# Antibody Fv mutations against a Spirochaetales Rrf2 family regulator

The target is an Rrf2 family transcriptional regulator from Spirochaetales.

Target sequence: MFTVTAKGIYGLSAMVELARYYDQGSRQIKDIAEAHSIPQHYLEQILVALKKAGLVESFRGAQGGYALAKKPSQIMLIDILTQLEGKLEVIPEQRKGNELSFFWEELEYEIRRYLNRSLEDLLMAHEESKNQVFYSI

Starting Fv, numbered sequentially along each chain: VH: EVQLVESGGGLVQPGGSLRLSCAASGFIPDWIVMHWVRQAPGKGLEWVASIIMKFQKTYYADSVKGRFTISADTSKNTAYLQMNSLRAEDTAVYYCARTDKTKETWIDGFQYWGQGTLVTVSS VL: DIQMTQSPSSLSASVGDRVTITCRASQSILSYLAWYQQKPGKAPKLLIYSADNLYSGVPSRFSGSRSGTDFTLTISSLQPEDFATYYCQQNLRYPFTFGQGTKVEIK

Here is the predicted structure of the unmutated complex.
Amino acid sequence: MFTVTAKGIYGLSAMVELARYYDQGSRQIKDIAEAHSIPQHYLEQILVALKKAGLVESFRGAQGGYALAKKPSQIMLIDILTQLEGKLEVIPEQRKGNELSFFWEELEYEIRRYLNRSLEDLLMAHEESKNQVFYSI
Amino acid sequence: EVQLVESGGGLVQPGGSLRLSCAASGFIPDWIVMHWVRQAPGKGLEWVASIIMKFQKTYYADSVKGRFTISADTSKNTAYLQMNSLRAEDTAVYYCARTDKTKETWIDGFQYWGQGTLVTVSS
Amino acid sequence: DIQMTQSPSSLSASVGDRVTITCRASQSILSYLAWYQQKPGKAPKLLIYSADNLYSGVPSRFSGSRSGTDFTLTISSLQPEDFATYYCQQNLRYPFTFGQGTKVEIK
């Protein structure tokens, strides 16, 4: 079963933070860590992996930080999670061909469909949930 | 190259039936969704039905539910639209369309279209 | 059902003009918006998927953008072959729905 670990959860949170400030320059690691309560040493490891994947860029200096390498609308959630957690596989290749393979393939299809949302979509949904007046009633 | 060829259109009286076919050729991705889209003369596009071929899951517009049945023969890479109880307002060019999805490339648009087949429902 | 409202219904423009067509969804569709071009007597062709992604083989003068539930197709420099009707379509949830179309006429 595809599993989202703390690495995936923190990595996605970091990417949402970078998307929020996409046109406002880079974000320092400490600010990302504080915004989402991520252990800074772990965040450093996650950002290195995302940089290797071409999803973020790093900047040098005493004020070093990170920024998205692409527009938030062009970064898909499944790409982020696949890079951090490995390929999405509901049923292992060696178990394909059993009588219920169609059921497990359909589940994988629906998970891929759900995760085929852009980082911008997730950011907009997050901003919308925070701004809904109905929570105050 | 992916190509779609519709057939089965024609003239039919109200209350009659027709069966449209859409034969697909070319690349076969991990998942195929076949669609029927119609366009009445001088009007816009209207989605009619879709089938996710591997799972045989079907979806219909409210205007055709209970009268039209989409089906597919995965071994022949062909989709069908059985149209029963036809009405004058069903008169349109019927397009077959296809969405391809792979584990690497997920596009939700209708990427491939046939040339259309005319269905005329008239006394 | 999710309704898609296009504007304008038609427009006339000269070769080289910037043309903008808008499409509004009646509720959130995320980025699940496609744009199609249809020439008279021909099948539609996919231009843009997922709101702002250019489909393979489509000229770069075409672009898409999104602001909430408002979507825009832009042709940066209109060419004679761009005479056509343009449709938006939401494909987040069934029933999939098209806008009513925008006819672009070239003077």
């Amino acid at each position: 079963m595809f599993t989202v670990t703390a690495k995936g959860i923190y990595g996605l949170s970091a990417m949402v933070e970078l998307a929020r400030y996409y046109d406002q320059g880079s974000r320092q690691i400490k600010d990302i860590a504080e915004a989402h309560s991520i252990p800074q040493h772990y965040l450093e490891q996650i950002l290195v992996a995302l940089k290797k994947a071409g999803l973020v860029e790093s900047f040098r200096g005493a004020q070093g930080g990170y920024a998205l390498a692409k527009k938030p609308s062009q970064i898909m959630l499944i790409d982020i999670l696949t890079q951090l957690e490995g390929k999405l596989e509901v049923i292992p290749e060696q178990r394909k061909g059993n009588e219920l393979s169609f059921f497990w393939e359909e589940l994988e299809y629906e998970i891929r469909r759900y995760l085929n949302r852009s980082l911008e979509d997730l950011l907009m949904a997050h901003e919308e949930s925070k701004n809904q007046v109905f929570y105050s009633i | 190259e992916v190509q779609l060829v519709e057939s089965g259109g024609g003239l039919v009286q109200p209350g009659g039936s027709l069966r449209l076919s859409c034969a697909a050729s070319g690349f076969i991705p991990d998942w195929i969704v076949m669609h029927w889209v119609r366009q009445a003369p001088g009007k816009g596009l209207e989605w009619v039905a879709s089938i996710i071929m591997k799972f045989q899951k079907t979806y219909y517009a409210d205007s055709v539910k209970g009268r039209f049945t989409i089906s597919a023969d995965t071994s022949k890479n062909t989709a069908y639209l059985q149209m029963n109880s036809l009405r004058a307002e069903d008169t349109a060019v019927y397009y077959c369309a296809r969405t391809d999805k792979t584990k690497e490339t997920w596009i939700d648009g209708f990427q491939y279209w046939g040339q259309g087949t005319l269905v005329t429902v008239s006394s | 059902d999710i309704q898609m409202t296009q504007s304008p219904s038609s427009l006339s423009a000269s070769v080289g003009d910037r043309v903008t067509i808008t499409c509004r969804a009646s509720q959130s569709i995320l980025s699940y918006l496609a744009w199609y071009q249809q020439k008279p007597g021909k099948a539609p062709k996919l231009l843009i998927y997922s709101a702002d992604n250019l489909y393979s083989g489509v000229p770069s003068r075409f672009s898409g953008s999104r602001s909430g539930t408002d979507f825009t197709l832009t042709i940066s420099s209109l060419q004679p072959e761009d005479f056509a009707t343009y449709y938006c379509q939401q494909n987040l949830r069934y029933p999939f729905t098209f806008g009513q179309g925008t006819k672009v006429e070239i003077k």

All structures and outcomes here are computed predictions, with no experimental testing behind them.

## Trial 1

Heavy-chain F55P replaces a ring lying against target E105, E106 and Y109, and light-chain L30T shortens a side chain touching target R117. The pair is predicted to diminish binding. No reliable pose emerges, but both mutations remove nonpolar surface, which may weaken packing.

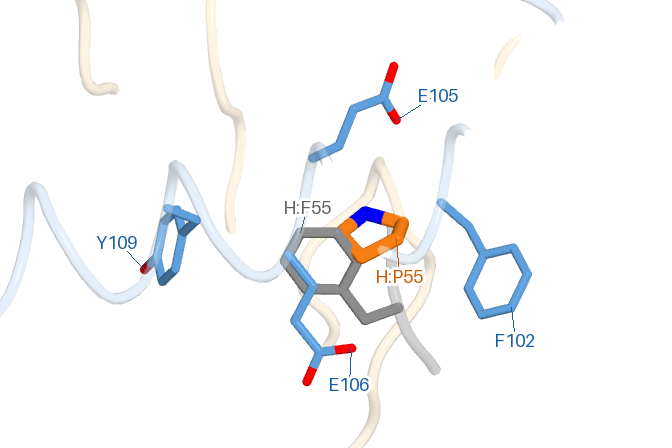
Heavy-chain F55P, with the old side chain gray, the new one orange, and target F102, E105, E106 and Y109 blue. Throughout, dashed lines are the polar contacts of just the one model drawn; the text follows the consensus of the predictions, so the two can differ.

## Trial 2

Heavy-chain W106L alters a residue contacting target Y109, R112, R113 and N116, while heavy-chain D108H alters one grazing target N116. Together they are predicted to be very harmful. The complex cannot be modelled confidently; a smaller packing surface or the loss of an acid near target arginines could be responsible.

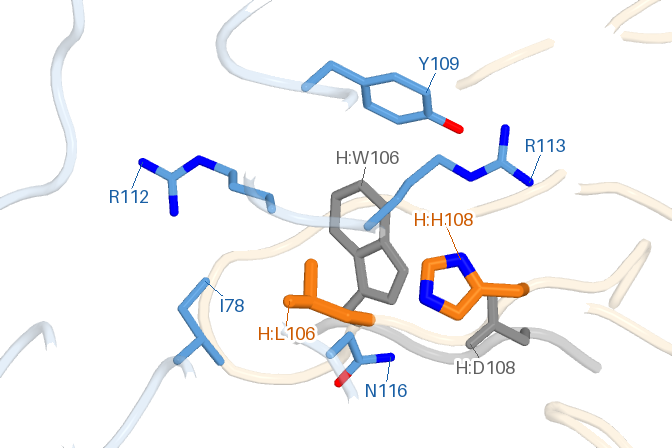
Heavy-chain W106L and D108H with target Y109, R112, R113 and N116.

## Trial 3

Heavy-chain D108H, beside target N116, now accompanies light-chain N53Y, where the asparagine brushes target S73 and Q74. This combination is predicted to diminish binding sharply. The new contacts are unknown. Two large setbacks cast suspicion on D108H, although neither isolates it.

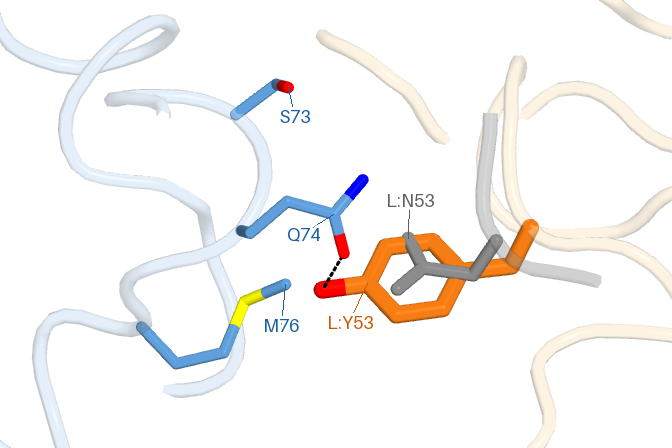
Light-chain N53Y with target S73, Q74 and M76.

## Trial 4

Heavy-chain K54E reverses a charge paired with target E105, and light-chain S31V replaces a serine hydrogen-bonded to target D121. The mutations are predicted to be harmful. Without a dependable structure, repulsion from target E105 and a poorly accommodated valine remain only plausible causes.

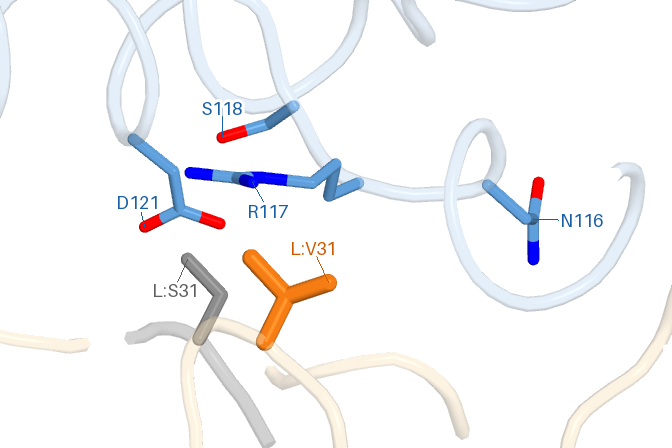
Light-chain S31V with target N116, R117, S118 and D121.

## Trial 5

Heavy-chain K101R and W106M change two residues resting on target Y109; the tryptophan also meets target R112, R113 and N116. The change is predicted to diminish binding. The variant's placement is uncertain, and the effects of the two mutations cannot be separated.

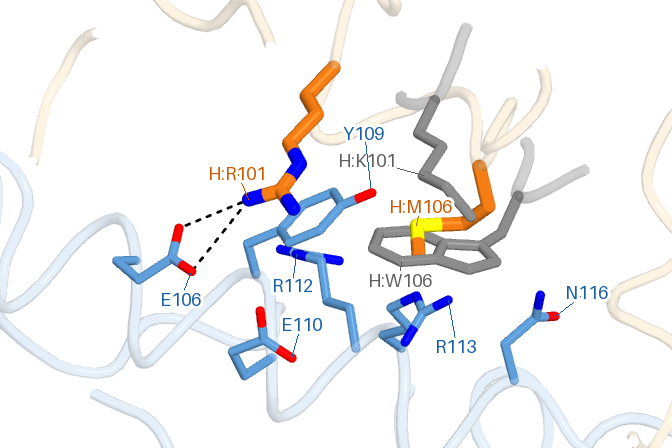
Heavy-chain W106M and K101R with target Y109, R112, R113 and N116.

## Trial 6

Heavy-chain W31F and K101R are combined with light-chain L92M. In the parent sequence, the tryptophan covers target Y109 and R112, the lysine touches Y109, and the leucine makes a backbone hydrogen bond to target R113. The trio is predicted to be strongly harmful. No trustworthy pose results, though a smaller ring or a bulkier cation might disturb packing around target Y109.

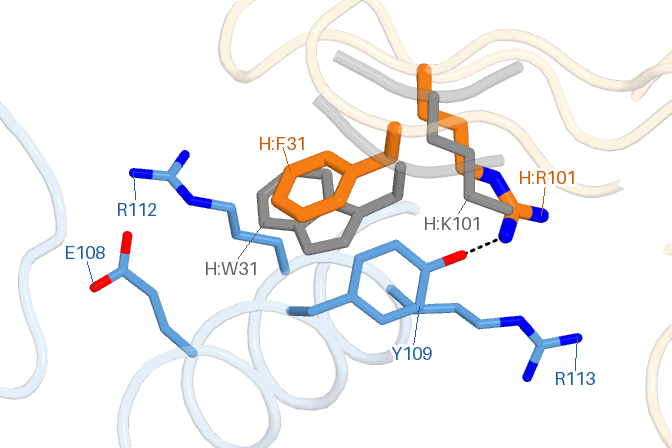
Heavy-chain W31F and K101R with target E108, Y109, R112 and R113.

## Trial 7

Light-chain S31D and D52E replace hydrogen-bond partners of target D121 and S73, respectively. They are predicted to diminish binding. The geometry is unresolved, but an aspartate beside target D121 would probably be repelled.

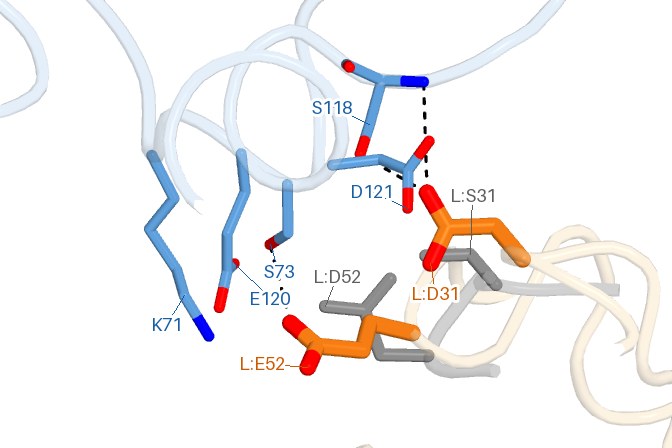
Light-chain D52E and S31D with target K71, S73, E120 and D121.

## Trial 8

Heavy-chain F55I exchanges the ring against target E105, E106 and Y109 for a branched side chain, and light-chain L30M changes the leucine on target R117. The pairing is predicted to be harmful. No convincing complex is obtained. Both replacements are hydrophobic, suggesting that shape also matters at one or both sites.

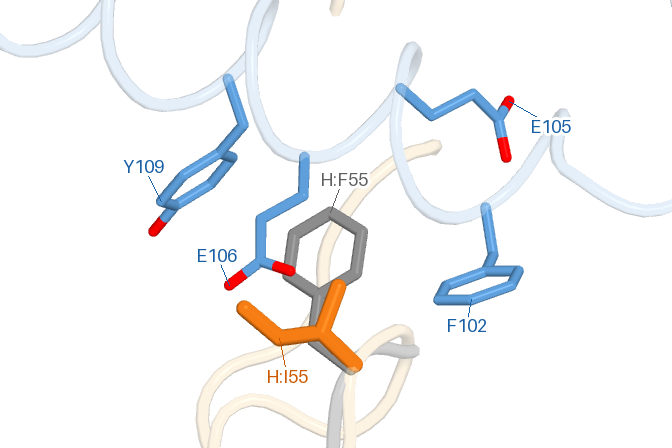
Heavy-chain F55I, overlaid on the parent pose, with target F102, E105, E106 and Y109.

## Trial 9

Heavy-chain I52L and K54R modify a contact with target Y109 and a salt bridge to target E105, respectively. They are predicted to be harmless but bring no gain, so the parent sequence stays. Both interactions persist, probably because the chemistry is conserved, while light-chain Y32 loses its hydrogen bond to the target N116 backbone.

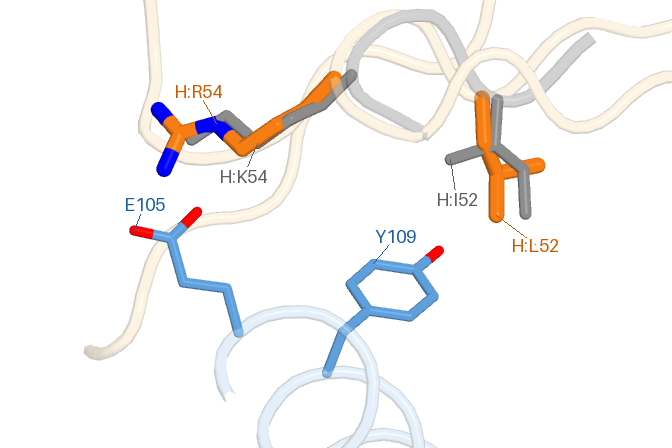
Heavy-chain K54R and I52L with target E105 and Y109.

## Trial 10

Heavy-chain F55W enlarges the ring facing target E105, E106 and Y109, while light-chain S31D replaces the serine bonded to target D121. The two are predicted to diminish binding greatly. Contacts cannot be assigned reliably, but crowding by the indole may compound repulsion between the acids.

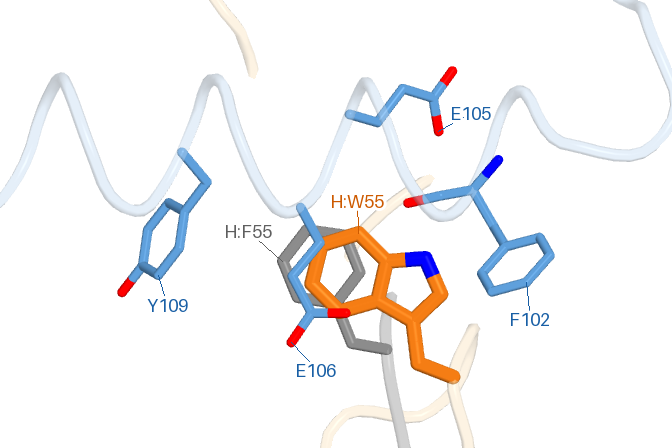
Heavy-chain F55W with target F102, E105, E106 and Y109.

## Trial 11

Heavy-chain K101H replaces the lysine on target Y109, and light-chain Y32W replaces a tyrosine hydrogen-bonded to the backbone of target R113 and N116. The pair is predicted to boost binding and enters the parent sequence. The histidine stays against target Y109, the tryptophan lies on R113, and light-chain N91 gains a backbone hydrogen bond to that arginine. A broad aromatic face may suit the arginine, and dropping the lysine's charge may suit this basic patch.

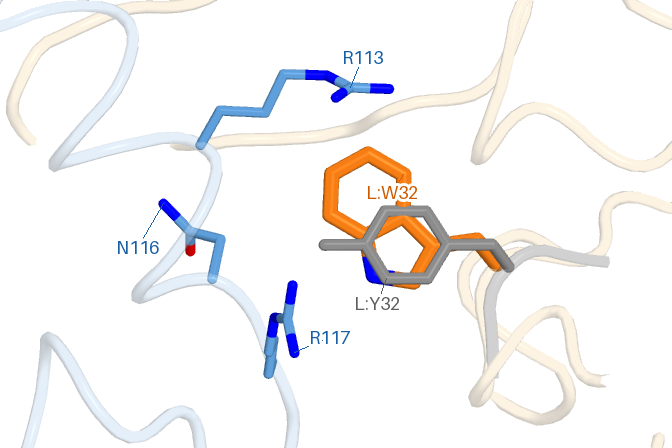
Light-chain Y32W with target R113, N116 and R117.

## Trial 12

Heavy-chain V33I enlarges a residue skimming target Y109, and heavy-chain D108E lengthens an acid that now lacks a stable target contact. These mutations are predicted to be helpful, and both are kept. The glutamate forms a salt bridge with target R113, while the isoleucine remains peripheral. Heavy-chain H101 gains a hydrogen bond to target Y109 as heavy-chain I52 loses its packing there. The acid's longer reach is the likeliest explanation, although it is not tested alone.

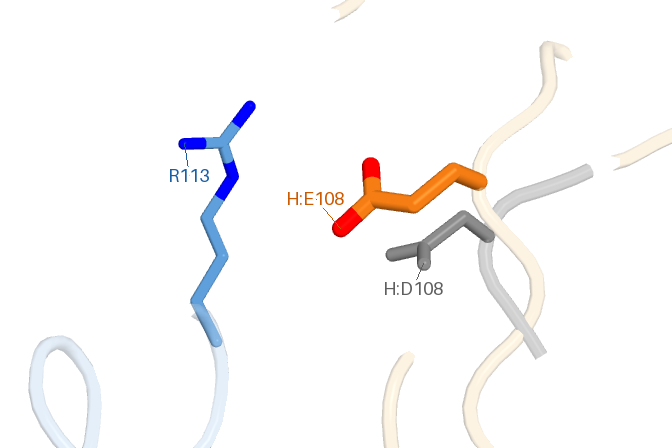
Heavy-chain D108E with target R113.

## Trial 13

Light-chain L30H and S31Y replace a leucine against target R117 and D121 and a serine hydrogen-bonded to D121. The double mutation is predicted to be severely harmful. The pose is indeterminate, but tyrosine may be too large for the serine's place, and histidine may pack less well than leucine.

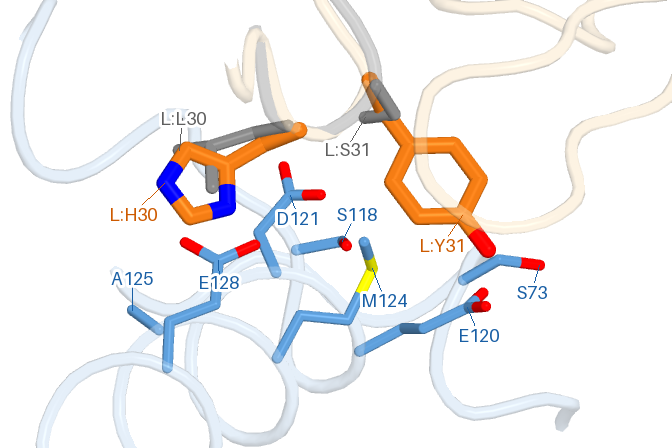
Light-chain S31Y and L30H, overlaid on the parent pose, with target S118, E120, D121 and M124.

## Trial 14

Heavy-chain K57Y and W106Q accompany light-chain L92M. The lysine pairs with target E106, the tryptophan spans target Y109, R112, R113 and N116, and the leucine has a backbone hydrogen bond to R113. The set is predicted to diminish binding substantially. No secure arrangement is found; removing the salt bridge and making a packing residue polar could both contribute.

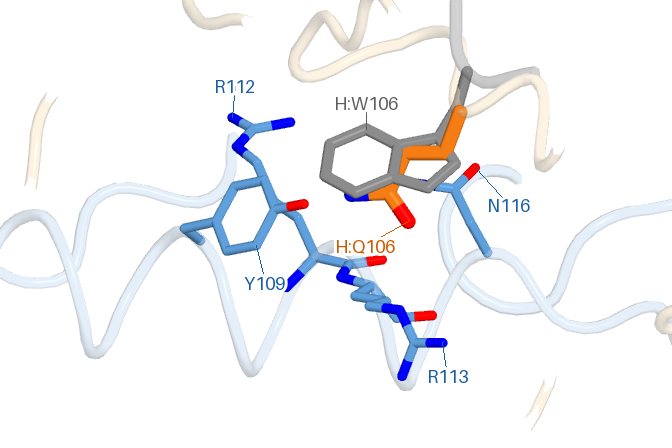
Heavy-chain W106Q, overlaid on the parent pose, with target Y109, R112, R113 and N116.

## Trial 15

Heavy-chain W106M replaces the same tryptophan on target Y109, R112, R113 and N116, and light-chain S31G removes the hydroxyl beside target D121. Together they are predicted to boost binding and are carried forward. Methionine packs against target Y109, R112 and R113 and makes a backbone hydrogen bond to N116, which also bonds to heavy-chain E108. Glycine only grazes target D121, so the serine's hydrogen bonds appear dispensable. The contrast with trial 5 may reflect the different partner mutation or the altered parent sequence.

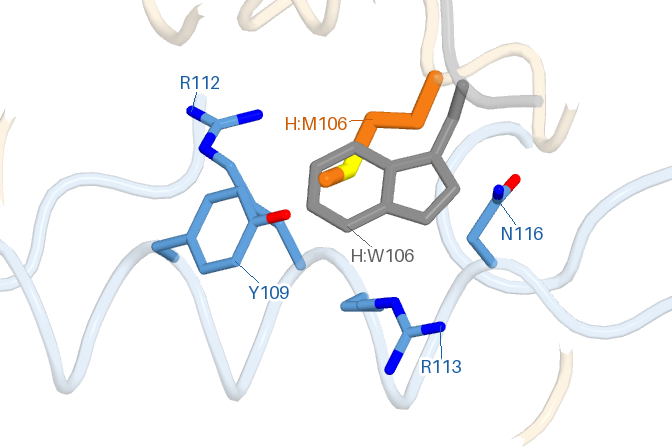
Heavy-chain W106M with target Y109, R112, R113 and N116.

## Trial 16

Light-chain L30F changes a leucine now resting on target D121, and light-chain S50E changes a serine just reaching target M76. They are predicted to be harmful. Phenylalanine contacts target R117 and D121, glutamate brushes target M76 and N116, and light-chain G31 gains a backbone hydrogen bond to D121. Losses elsewhere may outweigh this: heavy-chain E108 loses its bond to target N116, light-chain D52 its backbone bond to target Q74, and light-chain R66 its salt bridge to target E120.

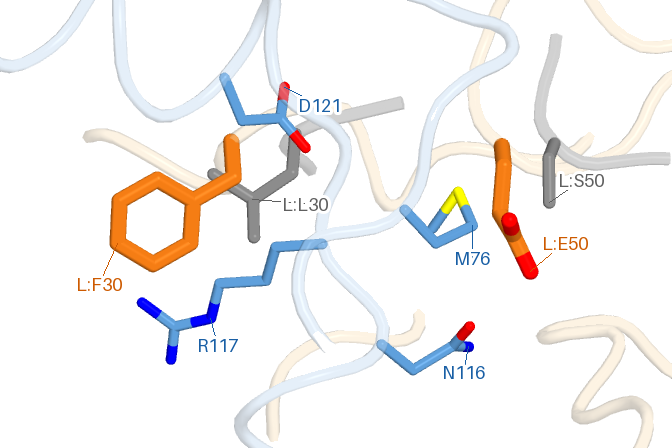
Light-chain L30F and S50E with target M76, N116, R117 and D121.

## Trial 17

Heavy-chain T105I joins light-chain L92Y and F96L. The threonine has no persistent target contact, the leucine makes a backbone hydrogen bond to target R113, and the phenylalanine grazes that arginine. The combination is predicted to be helpful and is retained. None of the new residues holds a stable target contact. Heavy-chain H101 gains packing against target R113, while light-chain N91 loses its bond there and light-chain W32 loses packing against target N116. These contacts do not readily explain the gain.

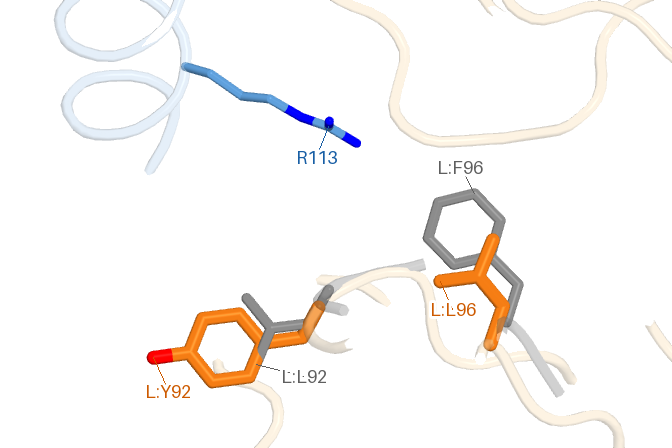
Light-chain L92Y and F96L with target R113.

## Final design and target preferences

The best design comes from trial 17 and carries heavy-chain V33I, K101H, T105I, W106M and D108E with light-chain S31G, Y32W, L92Y and F96L. It is predicted to bind far better than the starting Fv, with moderate confidence in the modelled interface.

Final sequence: VH: EVQLVESGGGLVQPGGSLRLSCAASGFIPDWIIMHWVRQAPGKGLEWVASIIMKFQKTYYADSVKGRFTISADTSKNTAYLQMNSLRAEDTAVYYCARTDHTKEIMIEGFQYWGQGTLVTVSS VL: DIQMTQSPSSLSASVGDRVTITCRASQSILGWLAWYQQKPGKAPKLLIYSADNLYSGVPSRFSGSRSGTDFTLTISSLQPEDFATYYCQQNYRYPLTFGQGTKVEIK

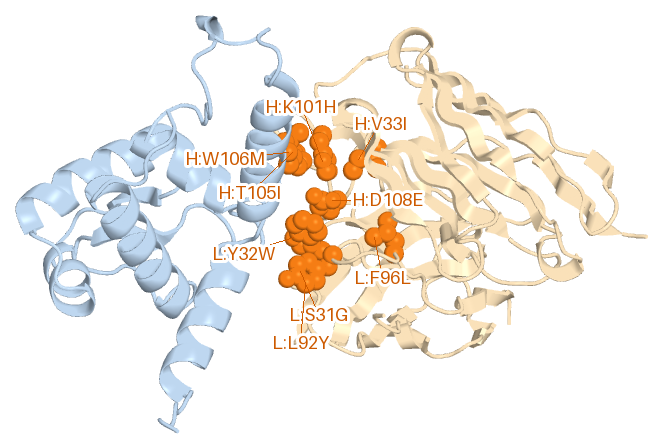
The final complex, with the target pale blue, the binder pale orange, and side chains that differ from the start as orange spheres.

The predictions favor surrounding the target's helical Y109, R112 and R113 with aromatic or flexible nonpolar side chains: heavy-chain W31, H101 and M106 and light-chain W32. They also favor complementary charges, with heavy-chain E108 reaching target R113, lysine or arginine at heavy-chain 54 meeting target E105, heavy-chain K57 meeting target E106, and light-chain framework R66 meeting target E120 and D121. At the flanks, the preferred design keeps heavy-chain F55 and light-chain L30 for packing, light-chain D52 for hydrogen bonds to target S73 and Q74, and a very small residue at light-chain 31.

The predictions disfavor variants that replace heavy-chain F55 or light-chain L30, put acids opposite target E105 or D121, enlarge light-chain 31, or carry heavy-chain K101R, W106L, W106Q or D108H. Because every trial combines mutations, each of these single-position preferences remains an inference.